Editing a nanobody against an Rhs family protein

The target is an Rhs family protein from Pseudomonadota, or possibly one domain of it: MCDHRALYNHIQSMVMSTAETITRYFVTYSGVKLPFKLVNELGDSELDNRNTFFRGYFDAEGRLTGFDKMVYGELELAHRYTYHANGALQHAEITDADDELTVLDFDETGQPA

The starting binder is a nanobody of 122 residues: EVQLVESGGGLVQPGGSLRLSCAASGFTFSEYAMSWVRQAPGKGLEWIGRITKSSKTRYNPSLESLVTISRDNSKNTLYLQMNSLRAEDTATYYCARPDILLGSDEGDYDYWGQGTTVTVSS

Predicted structure:
């Protein structure tokens, strides 16, 4: 996971996501539609042996607000999620390994906007 | 329909080199990252590496010194160059298209080719 650049970016992400953000680590994801769910939570000592793991960000209500897919210590993919007041997914930003952004928007019924 | 067709496999002596090709059709090839994966007889799948839309590569560190992935978007073709081949590199080699939402590494892939077999034997 941690080359110099990756550690620096991790620290900056934590600083920018201050209060009410909880970071948890996972083996993989599940789901066909967004937002994905992260599964098989990892403890701190379980990260060293893994080629790929997921770093999830959660709000105080326990909703997944985004995740980073880490591969051989580098960021491969990032998702960031925003929700409507009724709890339905509103907005997803997906950043790939080329730093290209894909934006998906959804209405309050879960249909593309 | 999406199709991925690997070619270039065959018998090669230890220490030899081989270039595999993957011809893609049925989708806009230049808009997708692409990966190579292999499976030795009786073994699980082993990720070799991926190349992004902008041709950035990432490799399995255990294979990095032996392989080079490239692409030619004008020919809708993905390549795998392998050098200094060893008996343990005997496997079926697959090209695969990653799911656009999941990235292009050891994760699930939308589509797989049929594979091309490389046998390294003296």
């Amino acid at each position: 996971m941690c080359d110099h650049r990756a550690l620096y970016n991790h620290i900056q992400s934590m600083v920018m996501s201050t209060a009410e953000t909880i970071t948890r680590y996972f083996v993989t994801y599940s789901g066909v539609k967004l937002p994905f769910k992260l599964v098989n939570e990892l403890g701190d000592s379980e990260l060293d042996n893994r080629n790929t793991f997921f770093r999830g960000y959660f709000d105080a209500e326990g909703r997944l607000t985004g995740f980073d897919k880490m591969v051989y210590g580098e960021l491969e993919l990032a998702h960031r999620y925003t929700y409507h007041a009724n709890g339905a997914l509103q907005h997803a930003e997906i950043t790939d390994a080329d730093d290209e952004l894909t934006v998906l928007d959804f209405d309050e019924t879960g249909q593309p906007a | 329909e999406v199709q991925l067709v690997e070619s270039g496999g065959g018998l090669v002596q230890p220490g030899g080199s081989l270039r595999l090709s993957c011809a893609a059709s049925g989708f806009t090839f230049s808009e997708y990252a692409m990966s190579w994966v292999r499976q030795a007889p009786g073994k699980g799948l082993e990720w070799i590496g991926r190349i992004t839309k902008s041709s950035k590569t990432r490799y399995n560190p255990s294979l990095e010194s032996l392989v080079t992935i490239s692409r030619d978007n004008s020919k809708n073709t993905l390549y795998l160059q392998m050098n200094s081949l060893r008996a343990e590199d005997t496997a079926t080699y697959y090209c695969a298209r990653p799911d656009i939402l999941l990235g292009s590494d050891e994760g699930d892939y939308d589509y797989w080719g049929q594979g091309t077999t490389v046998t390294v034997s003296s």

Numbering runs sequentially along each chain and follows no antibody scheme. All structures and binding changes here are computed predictions, not measurements.

The site lies across several target strands and their loops. It offers acidic residues (E74, E76, D96, D98, D99, E100), aromatic and nonpolar ones (Y29, F36, V71, Y72, L77, I94), and the basic K69. The binder's CDR2 faces the acids, its CDR3 reaches across target Y29, F36, K69 and H79, and its framework residues W47 and P61 rest against target Y72. Each step edits the parent, meaning the best design so far.

Would the R50H, R58Y, Y59R, S104R variant bind more weakly than the parent, or more strongly? Far more weakly, the prediction says. In the parent, binder R50 and R58 form salt bridges to target E76, and R58 also pairs with target E74. Binder S104 hydrogen-bonds to target E76, while binder Y59 grazes target Y72. The variant has no reliable placement. Removing two arginines from beside the acids is a plausible cause, though the four edits cannot be separated.

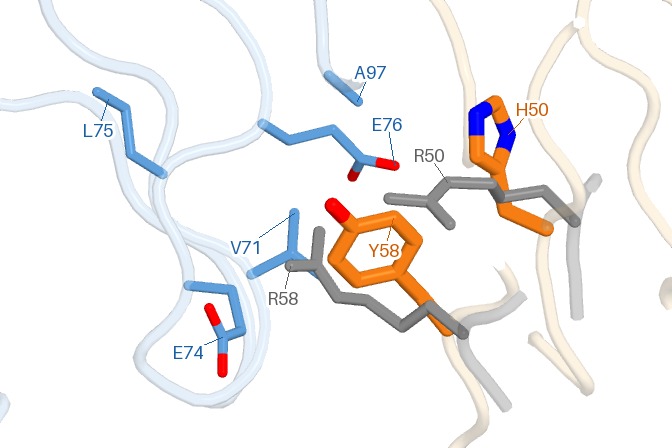
Binder edits R58Y and R50H near target V71, E74 and E76, with old side chains gray, new ones orange and target residues blue. These views use one predicted model apiece and draw its polar contacts as dashes; the description keeps to bonds found in a majority of the models.

Does K53W favor binding or disfavor it? It is predicted to disfavor it. Binder K53 bridges target D96 and E100 and makes a backbone hydrogen bond to target D98. The variant's pose is uncertain, but a bulky, neutral tryptophan cannot replace those salt bridges, which probably explains the loss.

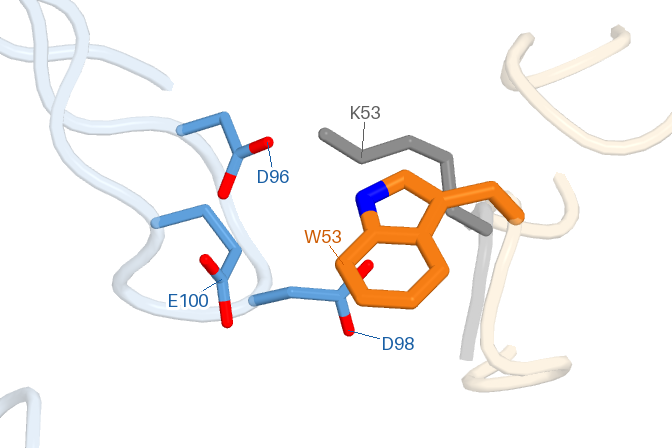
Binder edit K53W beside target D96, D98 and E100.

Which direction does binding move with S54D, K56G, G103I and D108N? Sharply downward, as modelled. Binder S54, K56 and D108 hydrogen-bond to target D98, the A97 backbone and Y29, respectively, and binder G103 brushes target L77. No dependable pose emerges. An aspartate facing target D98 could be repelled and an isoleucine could crowd CDR3, but neither is tested alone.

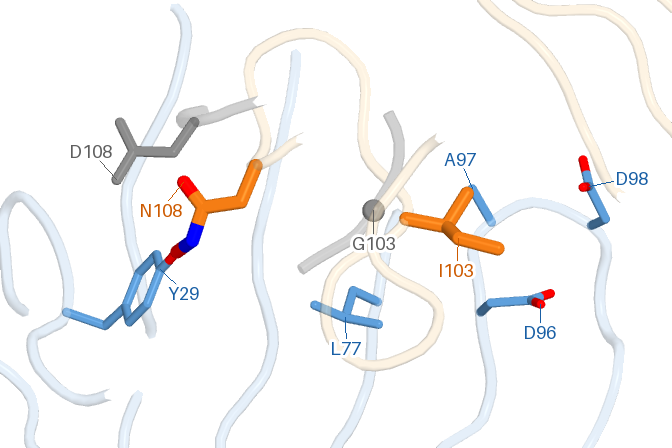
Binder edits D108N and G103I with target Y29, L77 and D98.

Is this binder improved by R58W? It appears not; predicted binding worsens greatly. Binder R58 lies against target V71 and E74 while pairing its charge with target E74 and E76. Tryptophan offers packing surface without charge, and the variant cannot be placed with confidence. This suggests that the position needs a slender cation.

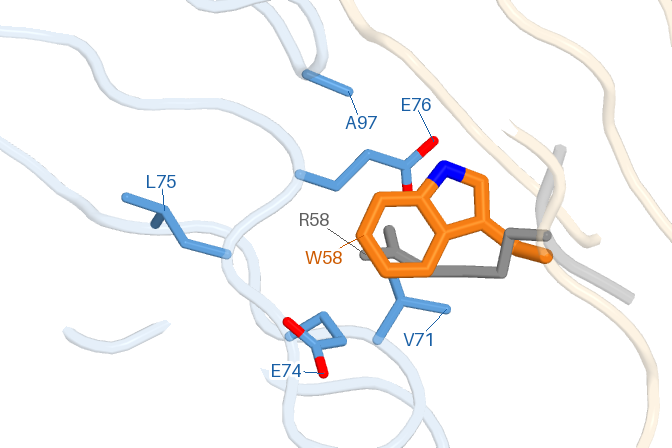
Binder edit R58W near target V71, E74 and E76.

Is the combination of R58K, L102V, G103E and S104R deleterious to binding? Yes, severely so in the prediction. Lysine keeps the charge at binder position 58. The other edits shorten the leucine that sits against target Y29 and F36, add an acid near target L77, and replace the serine bonded to target E76. A disturbed CDR3 is a reasonable guess, but there is no trustworthy pose to check it against.

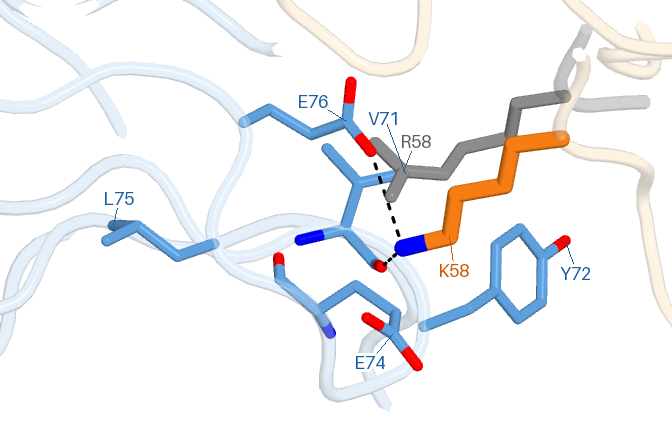
Binder edit R58K with target V71, Y72, E74 and E76.

Would D108N alone bind more weakly than the parent, or more strongly? More strongly, by prediction, and this variant becomes the parent. Binder D108 hydrogen-bonds to target Y29, whereas N108 only skims target Y29 and K69. Elsewhere, binder W47 gains packing against target V71, and binder N60 gains a hydrogen bond to target Y72. Binder S104 loses its bond to target E76, and binder D105 its packing against target V71. This exchange does not clearly explain the gain, although shedding a negative charge may help at so acidic a site.

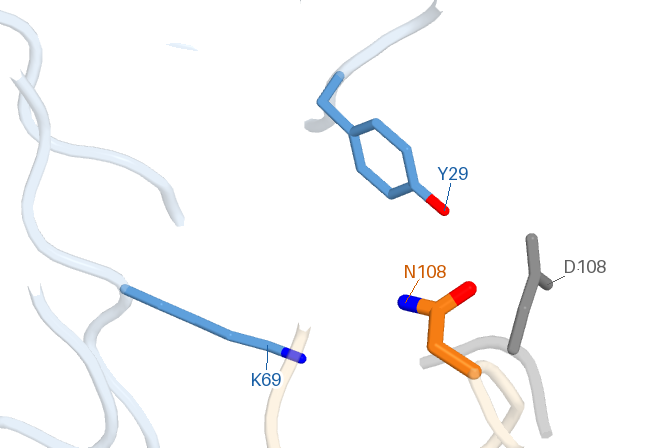
Binder edit D108N beside target Y29 and K69.

Does T52Y favor binding or disfavor it? It is expected to disfavor it strongly. The small binder T52 both nestles against target D98 and hydrogen-bonds to it. Tyrosine carries its hydroxyl much farther out, on a rigid ring, and probably does not fit. No convincing pose is found.

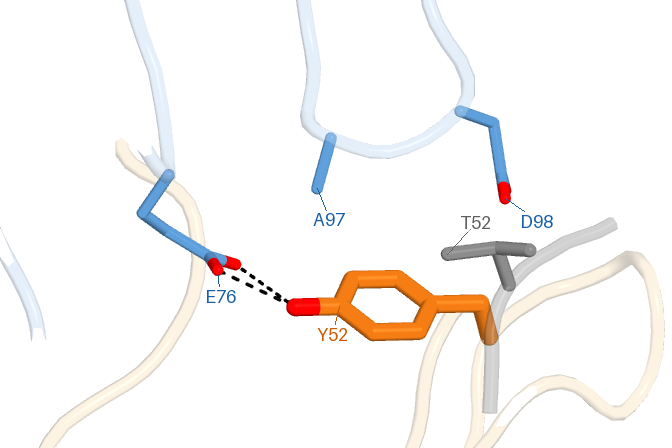
Binder edit T52Y near target E76, A97 and D98.

Which direction does binding move with R58K, L101W, G103I and N108I? Far downward, as computed. Binder L101 fits against target L34, F36 and I94, while binder G103 and N108 lie lightly against target K69. The charge facing target E76 is conserved, so the added nonpolar bulk in CDR3 may be responsible. With the pose unresolved, no single edit can be blamed.

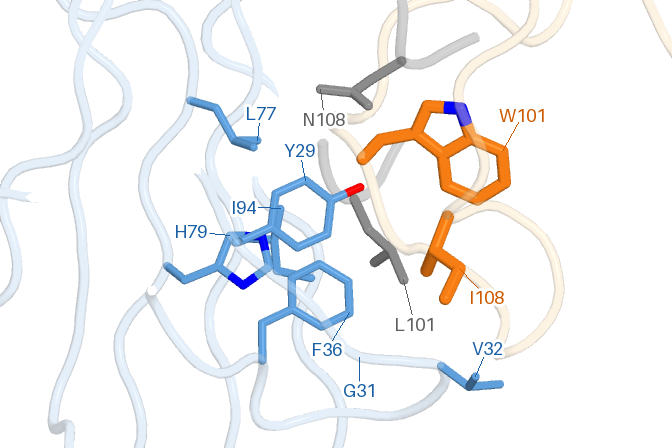
Binder edits L101W and N108I among target Y29, F36, H79 and I94.

Is this binder improved by Y32A, D99Y, D105Y and N108D? It appears not; modelled binding worsens. Binder positions 32 and 99 make no lasting target contact before or after. Binder Y105 trades a salt bridge with target K69 for packing against target T52, V71 and Y72, and binder K53 loses its links to target D96 and D98. The lost polar contacts may contribute, as may the reversal of the favorable D108N.

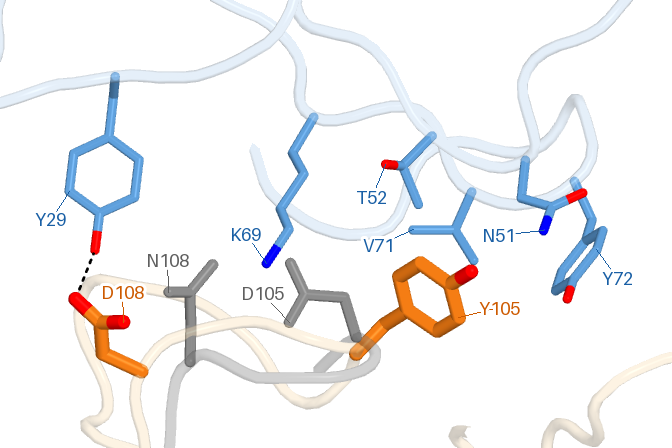
Binder edits D105Y and N108D with target Y29, T52, K69, V71 and Y72.

Is the set L101I, L102P, E106D and N108G deleterious to binding? Yes, the predicted loss is large. The two binder leucines cover target F36 and make backbone hydrogen bonds to target H79 and K69, whereas binder E106 and N108 make only glancing contact. Proline restricts the backbone and lacks an amide hydrogen, so it could distort the loop. That remains a guess, given four edits and no settled pose.

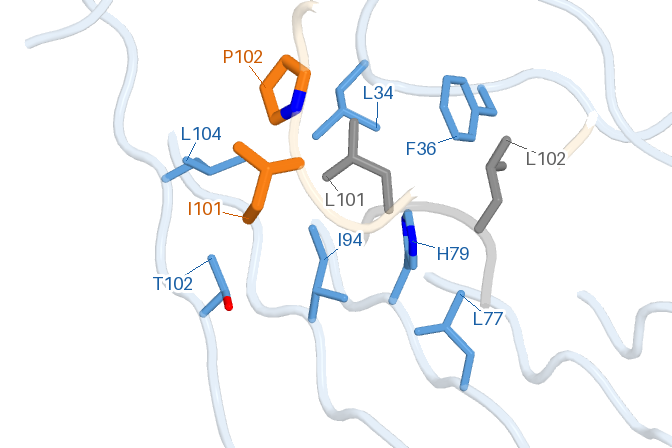
Binder edits L102P and L101I, laid onto the parent's pose, near target L34, F36, H79 and I94.

Would the E31R, R58K, P98A, D105G variant bind more weakly than the parent, or more strongly? More strongly, the prediction says, and all four edits join D108N in the new parent. The parent's R58 leans on target E74 and forms a salt bridge with target E76. Binder K58 bridges both acids, packs against target V71 and E74, and hydrogen-bonds to the V71 backbone. Binder G105 gives up the salt bridge to target K69, but that lysine gains hydrogen bonds with binder S104, through the backbone, and binder N108. Binder positions 31 and 98 have no persistent target contact. A more positive binder and a freer CDR3 may both help, though the credit belongs to the group.

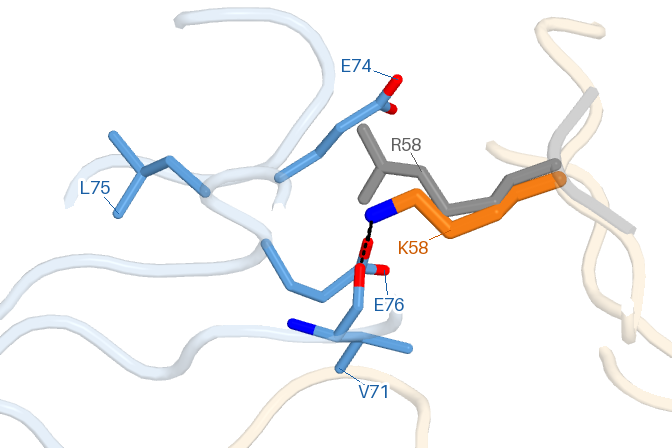
Binder edit R58K beside target V71, E74 and E76.

Does G105Y favor binding or disfavor it? It disfavors it heavily, as modelled. Binder G105 hardly meets target K69 and V71, while tyrosine packs against target T52 and V71, and binder L101 gains contact with target L34. However, binder K58 loses its packing against target V71, and binder S104 its backbone bond to target K69. The ring seems to win its contacts at its neighbors' expense.

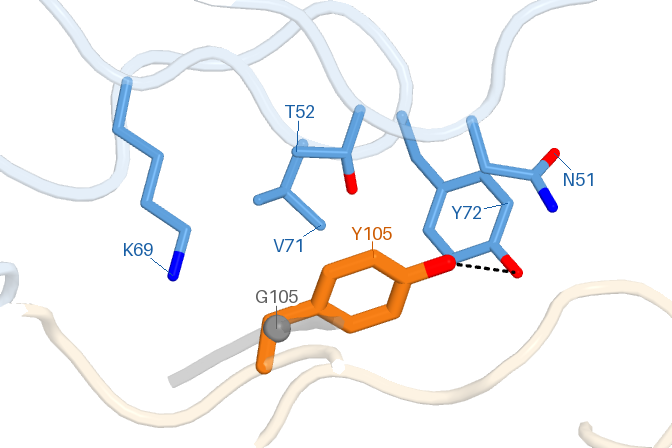
Binder edit G105Y near target T52, K69 and V71.

Which direction does binding move with K53Y? Steeply downward, by prediction. The salt bridges to target D96 and E100 give way to packing against E100 and a hydrogen bond to the backbone of target L101. The whole binder shifts: its R50 leaves target E76 for D98, and its W47 comes off target V71 and Y72. Together with K53W, this suggests that the lysine's charge holds CDR2 in register.

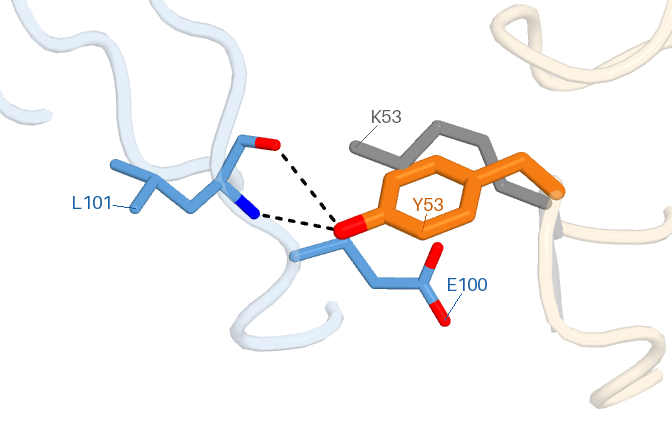
Binder edit K53Y near target E100 and L101, with the parent laid onto the variant's pose.

Is this binder improved by G105N? It appears not; computed binding worsens. Asparagine hydrogen-bonds to target T52 and K69 and packs against target K69 and V71. Yet the backbone bond from binder S104 to target K69 again disappears, as does the packing of binder W47 and N60 against target V71 and Y72, respectively. Glycine's small size or flexibility may let the surrounding residues seat better.

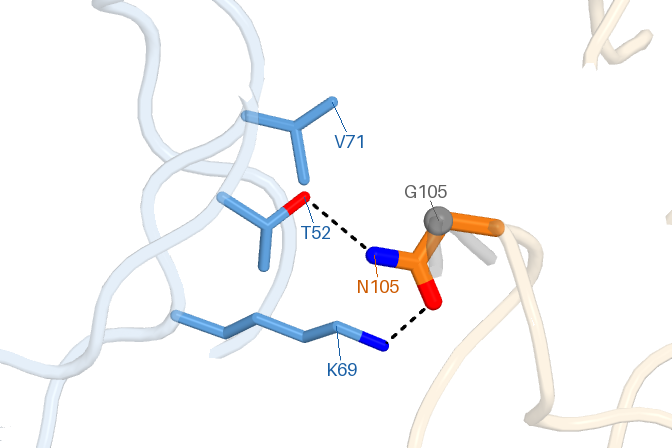
Binder edit G105N with target T52, K69 and V71.

Is the combination of Y59A, I100V, L101G and S104G deleterious to binding? Yes, it is predicted to be highly deleterious. Binder G101 keeps the backbone bond to target H79 but has no side chain to cover target F36. Binder G104 loses the bond to target K69, and the light contacts of binder positions 59 and 100 vanish. Lost nonpolar contact and a slacker loop are likely contributors, in unknown shares.

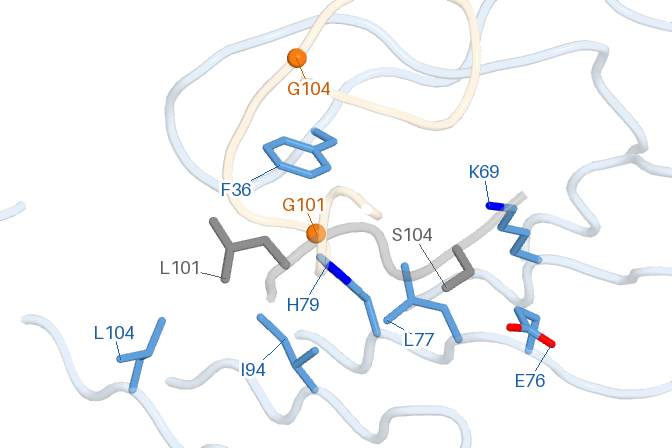
Binder edits L101G and S104G among target F36, K69, E76 and H79.

Would the R50H, K53N, Y59F, G103A variant bind more weakly than the parent, or more strongly? It is expected to bind far more weakly. Binder Y59 and G103 only brush the target, but binder R50 pairs with target E76, and binder K53 with target D96 and E100. Their largely neutral replacements probably forfeit those salt bridges, although the variant yields no reliable pose to confirm it.

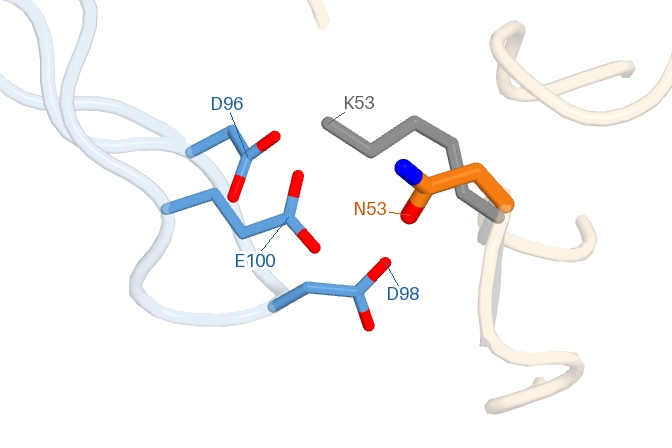
Binder edit K53N, laid onto the parent's pose, beside target D96, D98 and E100.

Do S54K, K56R, L101I and G105S together favor binding or disfavor it? They disfavor it, in the prediction. Binder K54 gains a salt bridge to target E100, and binder R56 to target D98 and D99. Binder I101 spreads over target L34, F36 and I94, and binder S105 bonds to target K69. Against this, binder W47 and K58 lose packing with target V71, and binder N60 with target Y72. Those losses may outweigh the gains, but the contacts do not settle it.

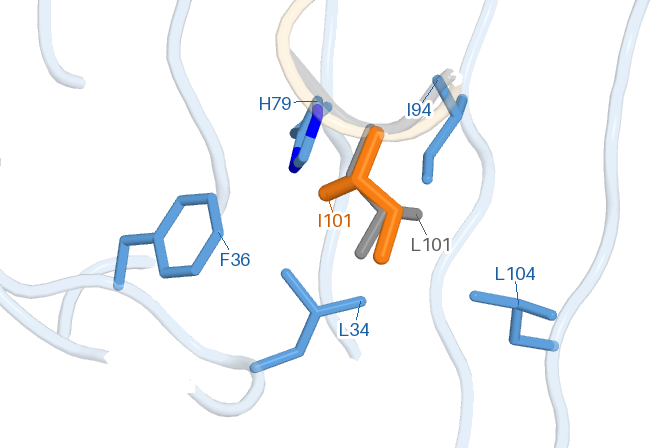
Binder edit L101I near target L34, F36, H79 and I94.

Which direction does binding move with S104D? Far downward, as computed. The backbone bond to target K69 survives, but the binder's new carboxylate sits close to target E76. Repulsion between the two acids is the likely cause.

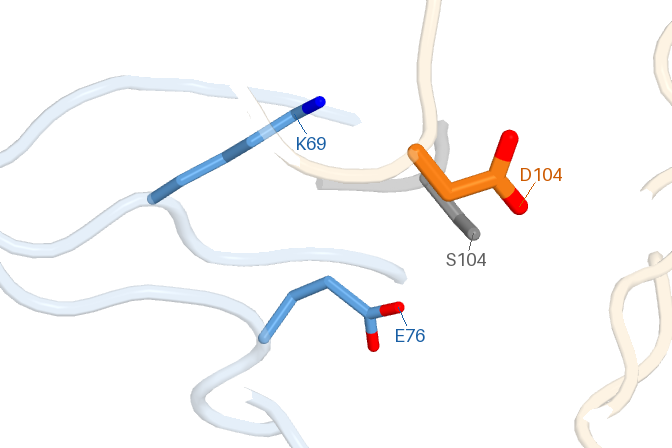
Binder edit S104D beside target K69 and E76.

The best design overall carries E31R, R58K, P98A, D105G and D108N. It is predicted to bind far better than the start, with moderate confidence in the modelled interface. Its sequence is: EVQLVESGGGLVQPGGSLRLSCAASGFTFSRYAMSWVRQAPGKGLEWIGRITKSSKTKYNPSLESLVTISRDNSKNTLYLQMNSLRAEDTATYYCARADILLGSGEGNYDYWGQGTTVTVSS

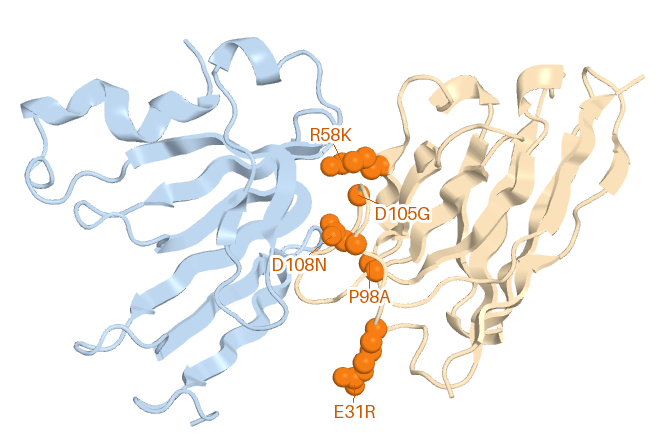
The whole final complex, with the target pale blue, the binder pale orange and the side chains that differ from the start as orange spheres.

The predictions favor a binder that meets this target's acids with flexible cations: R50 at target E76, K53 at target D96 and E100, and K58 at target E74 and E76. Small hydroxyl residues at binder positions 52 and 54 suit target D98. Binder L101 and L102 supply nonpolar cover for the patch around target F36 and Y29, while framework W47, N60 and P61 rest on the one formed by target V71 and Y72. Around target K69, the favored binder residues are small and neutral: S104, G105 and N108.

The predictions argue against aromatic rings at binder positions 52, 53, 58 and 105, and against aspartate at 104 or 108. They also caution against adding local contacts at the cost of the packing on target V71 and Y72.